The starting design was a nanobody modelled against a winged helix-turn-helix domain-containing protein from Chitinophaga.

Target sequence: MERIIKTSYYDPEANEFYASHGRPRKVAPEVKKVYKCLYDNANKLISREAIMDNVFGKDNHDINKLYVYISRIRRIIKDHFGSRIHNVRGKGYKLIVPVT

Starting nanobody: QVQLQESGGGLVQPGGSLRLSCSASGSVSGIFIMGWYRQALGKQRELVANINIEGETYYIDSVKGRFTISRDNAKNMVYLQMNSLKPEDTAVYFCNAVQASLTVRRLVLRYWGQGTQVTVSS

In silico complex, binder last:
């Protein structure tokens, strides 16, 4: 058997995304803040407002930036991290993280 | 579960060398990255170097040219040769392994050693 399983992965302690060969990926700080917020609430619903409070601040909500950052995160974690973002219409987002 | 055991830390003078070793044991199938992180007093843990199962490496800029990571896949060992050591390299060094689950799709697990102290003192 020579099938080598290689995948991108996430380090929650450093809040860093890695490519499958172990190099840190270049990801904008605010995008990483959005992901960390979702990750800290993994498998639970978190409202769009709560995410924006955490990442942008209460006076700086920008829903269009949030949508862009969610889209970027979906590309980063697609099939490579074992996680996906579920949009709960009218409510917010849930990061689904596989458990053992 | 994977257990990681480090060795090779110690006290050296600036310009000196150390070689760290880490062995992985237990359910080691699916480990695709091994690496070294370090944590200086009062600082966050930071990546130093990673190596994948095919031998491709990554180093942070501050250690390039001075540190060499290598791997013995048959023995599940990873090594960090640290040359030209500087006081700013002083830290606890942690071995890390990243494992893709063979049974749970998209599950990635990370394991840490207990750490080994490296002190570079003038």

Residues are numbered sequentially along each chain, not by an antibody scheme. All structures and outcomes here are computed predictions, and real binding may differ.

The nanobody's Phe32 and Ile33 in CDR1, with Val98 in CDR3, gathered around the target's strand residue Tyr9. In CDR2, Asn50 hydrogen-bonded to the backbone of target Gly22, Tyr58 lay against target Arg23 and Pro24, and Glu54 formed a salt bridge with target Lys6. Framework residues reached the target's Glu13, Tyr18 and Pro24, while Arg106 and Leu107 in CDR3 met its C-terminal region. Every swap below was made in the nanobody, and each variant was compared with the best design so far.

## Round 1: I33F + V104A

Ile33 in CDR1 rested against the target's Tyr9, His21 and Gly22, while Val104 in CDR3 grazed target Val99. The variant was predicted to bind worse and was dropped. It could not be placed reliably, but a phenyl ring may have been too bulky for the space beside Tyr9.

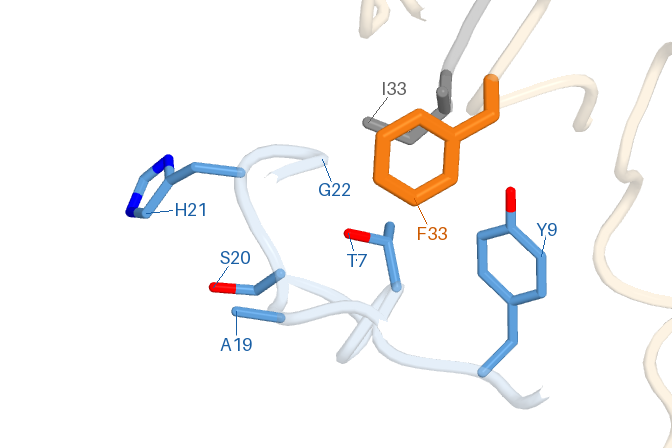
I33F near target Tyr9, His21 and Gly22, with the old side chain gray, the new one orange and target residues blue. Throughout, dashed lines are the polar contacts of just the one model drawn; the discussion ignores those that don't recur across predictions.

## Round 2: Y58R + L102I

Tyr58 in CDR2 covered the target's Arg23 and Pro24, and Leu102 in CDR3 brushed target Ile5. The modelled interface deteriorated, leaving no dependable pose. Arginine would remove a ring well suited to lying against proline and bring positive charge near Arg23, though the second swap may also have mattered.

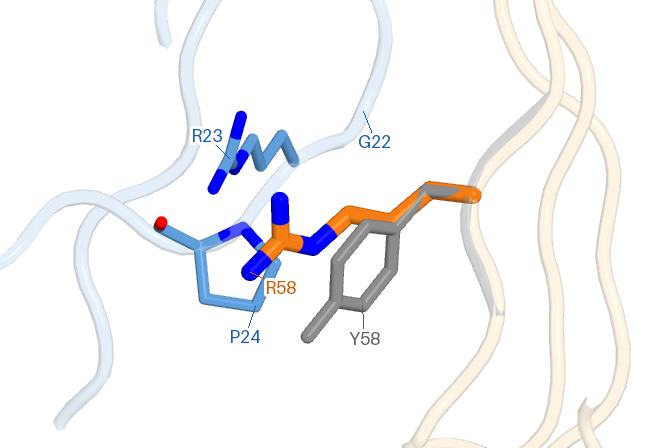
Y58R, overlaid on the earlier pose, near target Arg23 and Pro24.

## Round 3: L107R + R110S

Within CDR3, Leu107 contacted the target's Pro98 and Thr100, and Arg110 lightly touched target Tyr10, Asp11 and Pro12. Together the swaps were predicted to weaken binding. The placement was uncertain; possible costs were a charge in a nonpolar contact and the loss of one near Asp11.

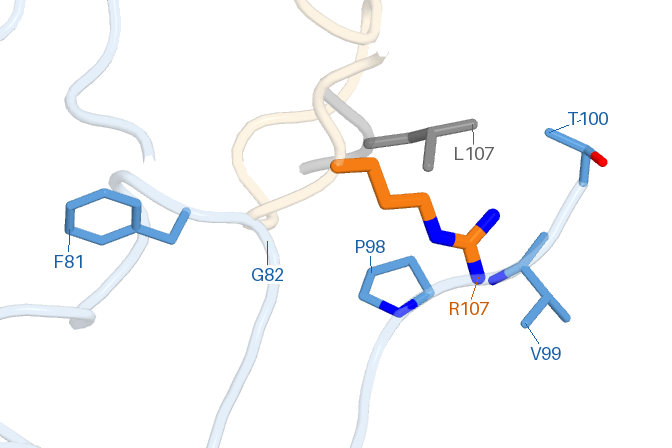
L107R, overlaid on the earlier pose, near target Pro98 and Thr100.

## Round 4: Y58P + V98I

Tyr58 lay along the target's Arg23 and Pro24, and Val98 sat against target Tyr9. This variant was inferior by the score, and its position was unresolved. Proline may have removed useful aromatic surface and strained the nanobody's strand, or isoleucine may have crowded Tyr9.

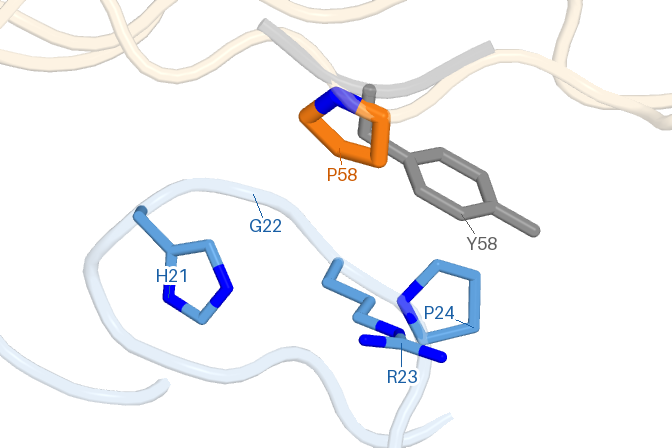
Y58P, overlaid on the earlier pose, near target Arg23 and Pro24.

## Round 5: R106M + V108R

Arg106 formed a salt bridge with the target's Asp79 and a backbone hydrogen bond with target Gly82. Val108 skimmed target Thr7 and Tyr9. The pair was predicted to bind worse, with no trustworthy arrangement. Methionine could not keep the salt bridge, and arginine at 108 may have fitted poorly beside Tyr9.

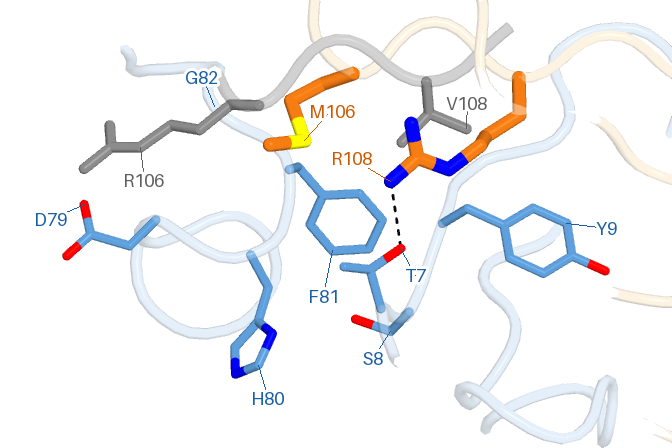
R106M + V108R near target Thr7, Tyr9, Asp79 and Gly82.

## Round 6: F32G + Y58P

Phe32 in CDR1 spanned the target's Lys6, Thr7 and Tyr9, while Tyr58 met target Arg23 and Pro24. The modelled interface deteriorated. No reliable complex emerged, plausibly because aromatic surface had been stripped from both patches at once.

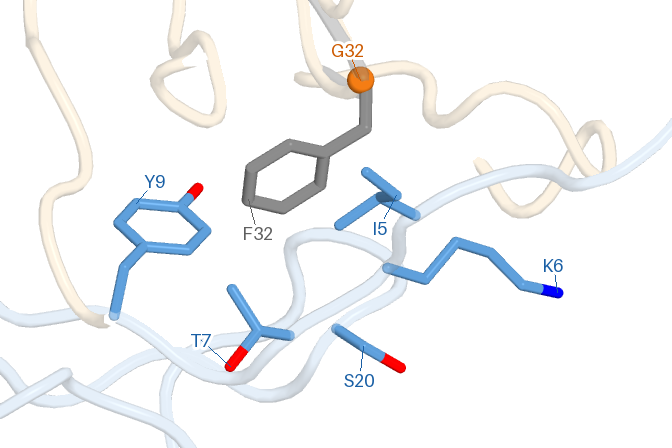
F32G, overlaid on the earlier pose, near target Lys6, Thr7 and Tyr9.

## Round 7: I33T + Y58L

Ile33 sat between the target's Tyr9 and its His21–Gly22 loop segment, and Tyr58 lay farther along that loop. The swaps were predicted to weaken binding, and the pose was indeterminate. Threonine is smaller and more polar than isoleucine, and leucine lacks a flat ring, so either could have loosened the fit.

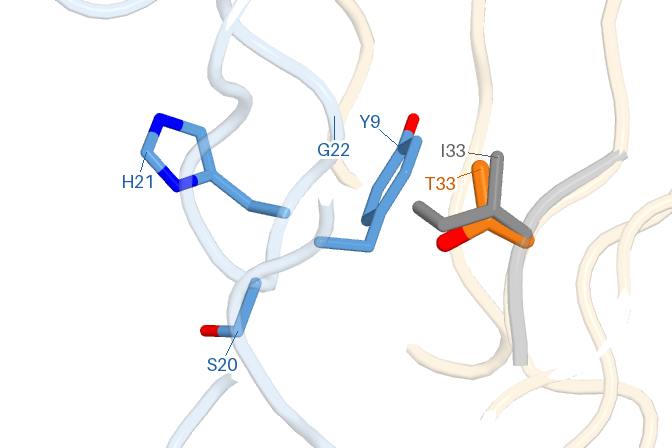
I33T, overlaid on the earlier pose, near target Tyr9, His21 and Gly22.

## Round 8: E56P + T57H

In CDR2, Glu56 grazed the target's His21, and Thr57 had no consistent partner. The variant was predicted to bind better and became the best design so far.

Pro56 and His57 only brushed His21, but the nanobody shifted. Its Phe32 gained target Phe81, its Tyr58 gained target Gly22, and its Asn52 hydrogen-bonded to the backbone of target Ser20. Its Leu47 left target Tyr18, its Ala100 left target Ile5, and its Arg106 lost the backbone bond to target Gly82. The benefit probably came from this reseating, which could not be assigned to either swap alone.

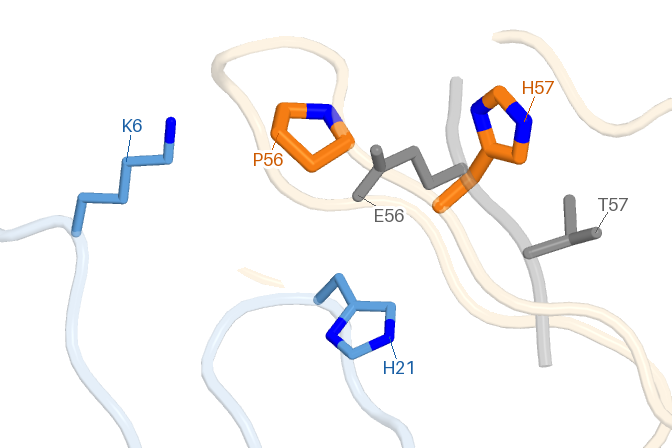
E56P + T57H near target Lys6 and His21.

## Round 9: R105Q + L107F

In the shifted pose, Arg105 of CDR3 lay near the like-charged target Lys44, and Leu107 nestled among target Tyr39, Phe81 and Val97. The variant was inferior by the score and could not be positioned with confidence. Glutamine should have eased the repulsion, so phenylalanine may have overfilled the hydrophobic site, although neither swap was tried alone.

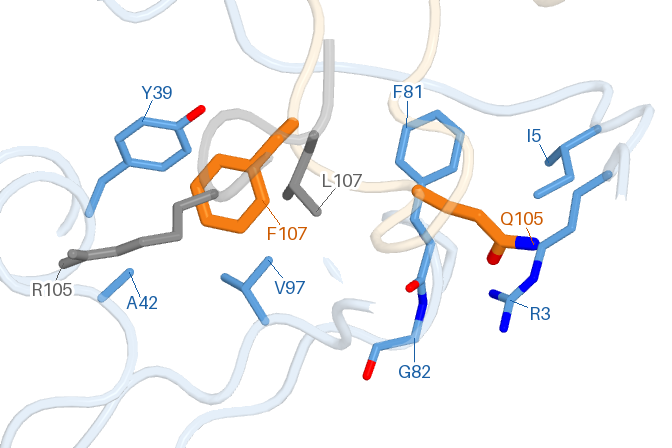
R105Q + L107F, overlaid on the earlier pose, near target Tyr39, Ala42, Phe81 and Val97.

## Round 10: S29D + R106M

Ser29 in CDR1 lightly touched the target's Glu2, and Arg106 now only grazed target Pro12 and Tyr39. The modelled interface deteriorated sharply, with no settled pose. Aspartate may have been repelled by Glu2, but such marginal contacts did not readily explain so large a loss.

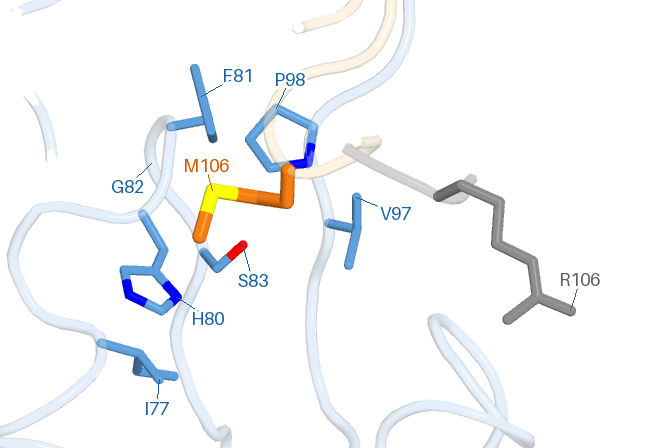
R106M, overlaid on the earlier pose, near target Phe81, Gly82 and Val97.

## Round 11: F32R + R110N

Phe32 lay against the target's Thr7, Tyr9 and Phe81, and Arg110 now formed a salt bridge with target Asp11. This variant was predicted to bind far worse. Its placement was unreliable, but the swaps would have put a charge between aromatic rings and broken an ion pair, both plausible penalties.

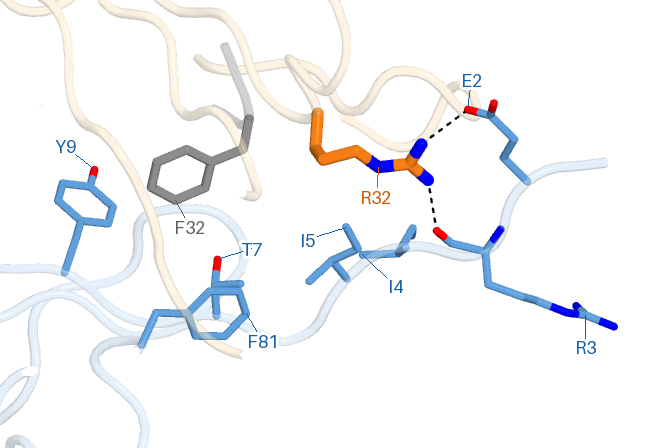
F32R near target Thr7, Tyr9 and Phe81.

## Round 12: V98L + L102P

In CDR3, Val98 contacted the target's Tyr9 and Leu102 contacted target Phe81. The swaps were predicted to weaken binding greatly, and no credible pose remained. Leucine may have fitted poorly in valine's place, or proline may have distorted the loop.

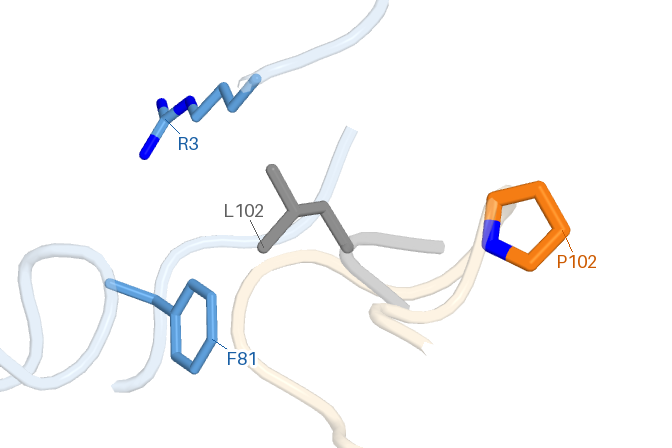
L102P, overlaid on the earlier pose, near target Arg3 and Phe81.

## Round 13: E54Q + P56S

Glu54 rested against the target's Lys6, no longer in a salt bridge, and Pro56 skimmed target His21. The modelled interface improved greatly, and both swaps were carried forward alongside His57.

Gln54 kept the Lys6 contact and added a hydrogen bond to the backbone of target Ile5. Ser56 still only grazed His21, which the nanobody's Asn52 now contacted. Unlike glutamate, glutamine can donate a side-chain hydrogen bond, which may explain the gain, though serine could also have relaxed CDR2.

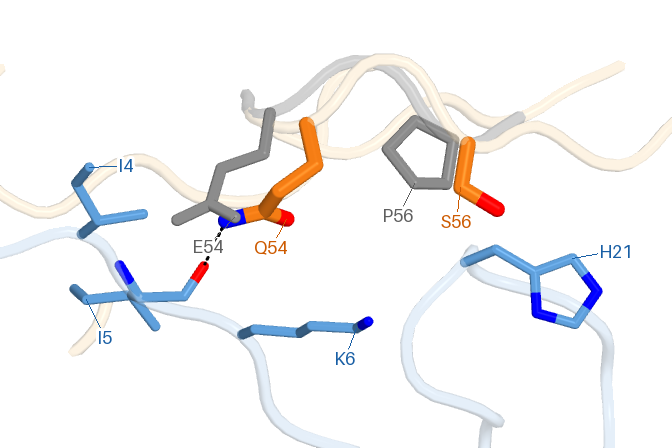
E54Q + P56S near target Ile5, Lys6 and His21.

## Round 14: Y58G + L107V

Tyr58 covered the target's Arg23 and Pro24. Leu107 sat among target Tyr39, Phe81 and Val97, with its backbone hydrogen-bonded to Tyr39. The variant was far inferior by the score and lacked a dependable pose. Both replacements were smaller and probably left gaps.

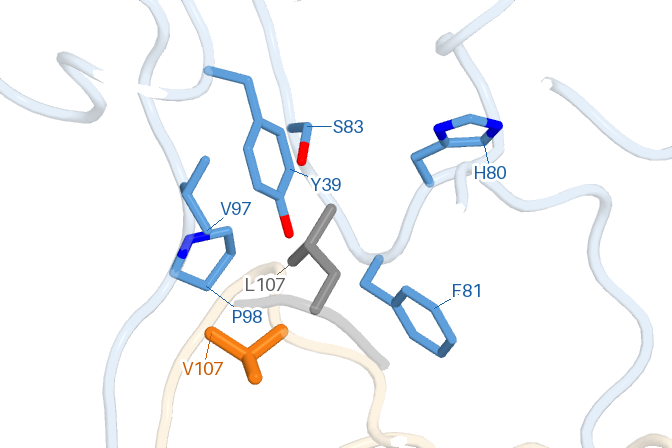
L107V, overlaid on the earlier pose, near target Tyr39, Phe81 and Val97.

## Round 15: H57L + T103N

His57 in CDR2 brushed the target's His21, and Thr103 in CDR3 brushed target Thr100. The pair was predicted to bind much worse. Leu57 still grazed His21, and Asn103 grazed target Val97. The nanobody's Tyr58, Leu102 and Val104 even gained contacts with target His21, Thr100 and Val99, respectively, so the contacts did not account for the result.

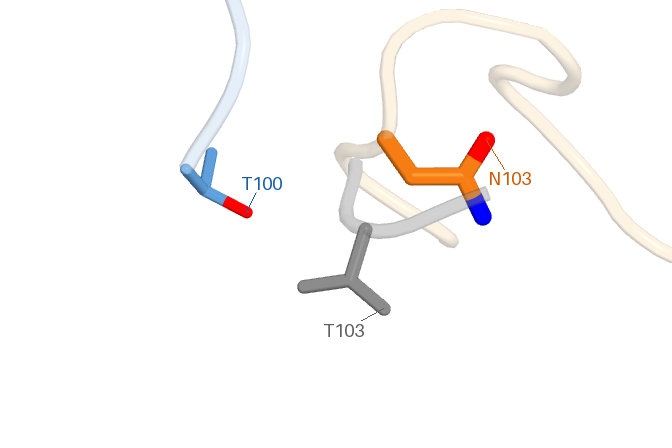
T103N near target Thr100.

## Round 16: N52S + V98A

Asn52 in CDR2 hydrogen-bonded to the backbone of the target's Ser20 and leaned on target His21, while Val98 met target Tyr9. The modelled interface deteriorated severely, and the pose became uncertain. Serine may have been too short to keep the bond, and alanine too small to reach Tyr9.

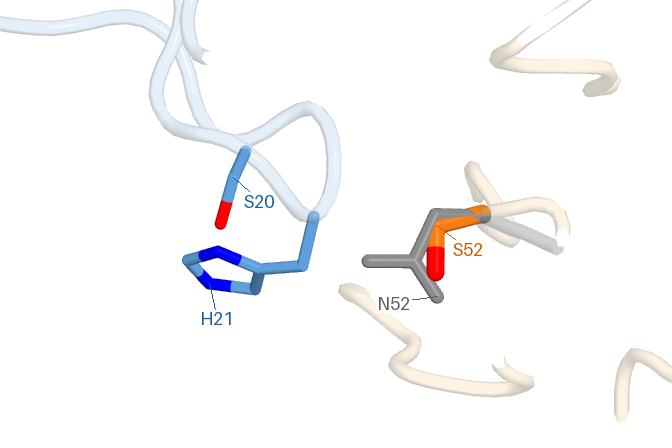
N52S, overlaid on the earlier pose, near target Ser20 and His21.

## Round 17: A100R + V104G

In CDR3, Ala100 contacted the target's Phe81, and Val104 had no lasting contact. The swaps were predicted to strengthen binding, and both were kept.

Arg100 reached target Ile5 as well as Phe81, and Gly104 skimmed target Val97 and Val99. The nanobody's Leu107 gained target Ser83, while its Leu102 and Val108 left Phe81. Arginine's long aliphatic stem may have bridged the hydrophobic residues, and glycine may have helped the loop settle.

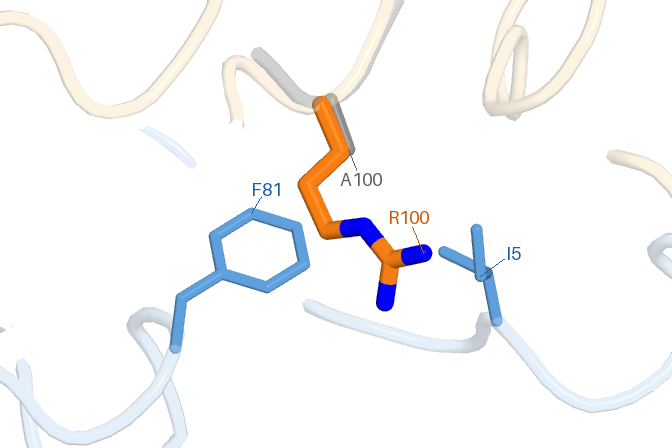
A100R near target Ile5 and Phe81.

## Round 18: I51V + L107G

Ile51 in CDR2 grazed the target's His21. Leu107 touched target Tyr39, Phe81, Ser83 and Val97, and its backbone hydrogen-bonded to Tyr39. The variant was predicted to bind far worse.

Val51 still grazed His21, and Gly107 kept the backbone bond but lost the side-chain packing. The nanobody's Val108 gained target Tyr9, and its Gln54 lost target Lys6. The emptied hydrophobic site seemed the likeliest cause.

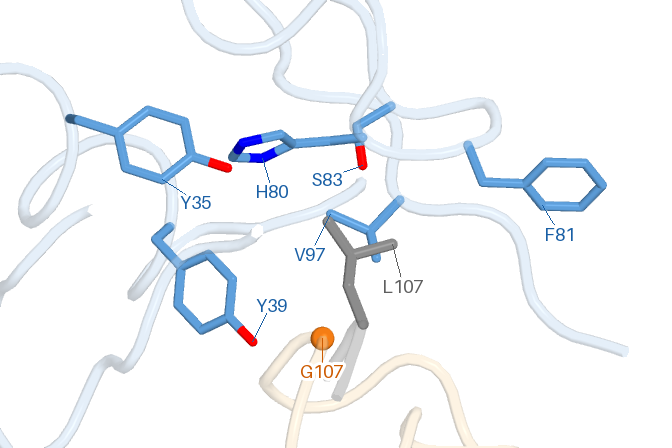
L107G near target Tyr39, Phe81, Ser83 and Val97.

## Round 19: I33L + Y58R

Ile33 contacted the target's Tyr9 and His21, and Tyr58 lay along target Gly22, Arg23 and Pro24. The variant was far inferior by the score and could not be placed reliably. Arginine would again have traded a ring for a charge near Arg23, and leucine's different branching may have fitted less well.

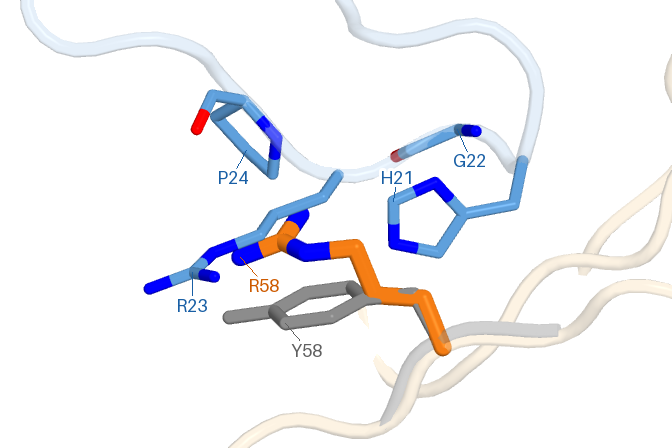
I33L + Y58R was the pair tried; shown is Y58R, overlaid on the earlier pose, near target Gly22, Arg23 and Pro24.

## The final design

The best design overall came from round 17 and differed from the start by E54Q + E56S + T57H + A100R + V104G. It was predicted to bind far better than the starting nanobody, with a confidently modelled interface.

Final nanobody: QVQLQESGGGLVQPGGSLRLSCSASGSVSGIFIMGWYRQALGKQRELVANINIQGSHYYIDSVKGRFTISRDNAKNMVYLQMNSLKPEDTAVYFCNAVQRSLTGRRLVLRYWGQGTQVTVSS

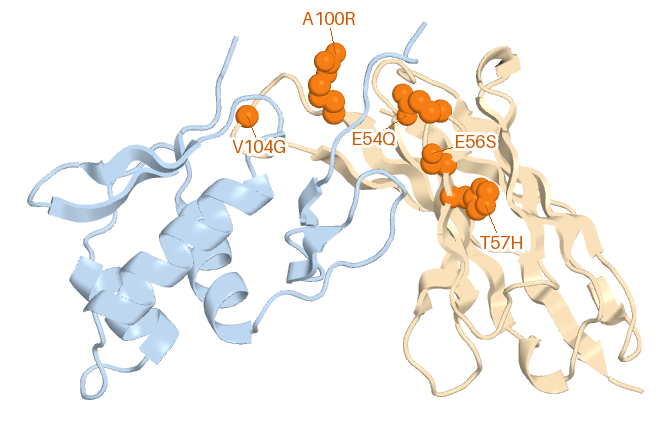
The final complex, with the target pale blue, the nanobody pale orange and side chains that differ from the start as orange spheres.

Because swaps always came in pairs, preferences at single positions remain inferences. The predictions favored nonpolar cover for the target's Ile5, Tyr9 and Phe81, supplied by an aromatic Phe32, the β-branched Ile33 and Val98, and the long stem of Arg100. They also favored leucine at 107 among target Tyr39, Phe81, Ser83 and Val97, and tyrosine at 58 along target Gly22 to Pro24.

The favored polar contacts were largely amide side chains meeting target backbone: Asn50 with Gly22, Asn52 with Ser20, and Gln54 with Arg3 and Ile5. Ser29 hydrogen-bonded to target Glu2, and Arg110 paired with target Asp11. Ser56, His57 and Gly104 touched little and may have mattered through loop shape.

The predictions argued against removing the rings at 32 and 58, resizing or reshaping the side chains at 33, 98 and 107, placing a charge at 32, 58 or 107, and giving up the arginine beside Asp11.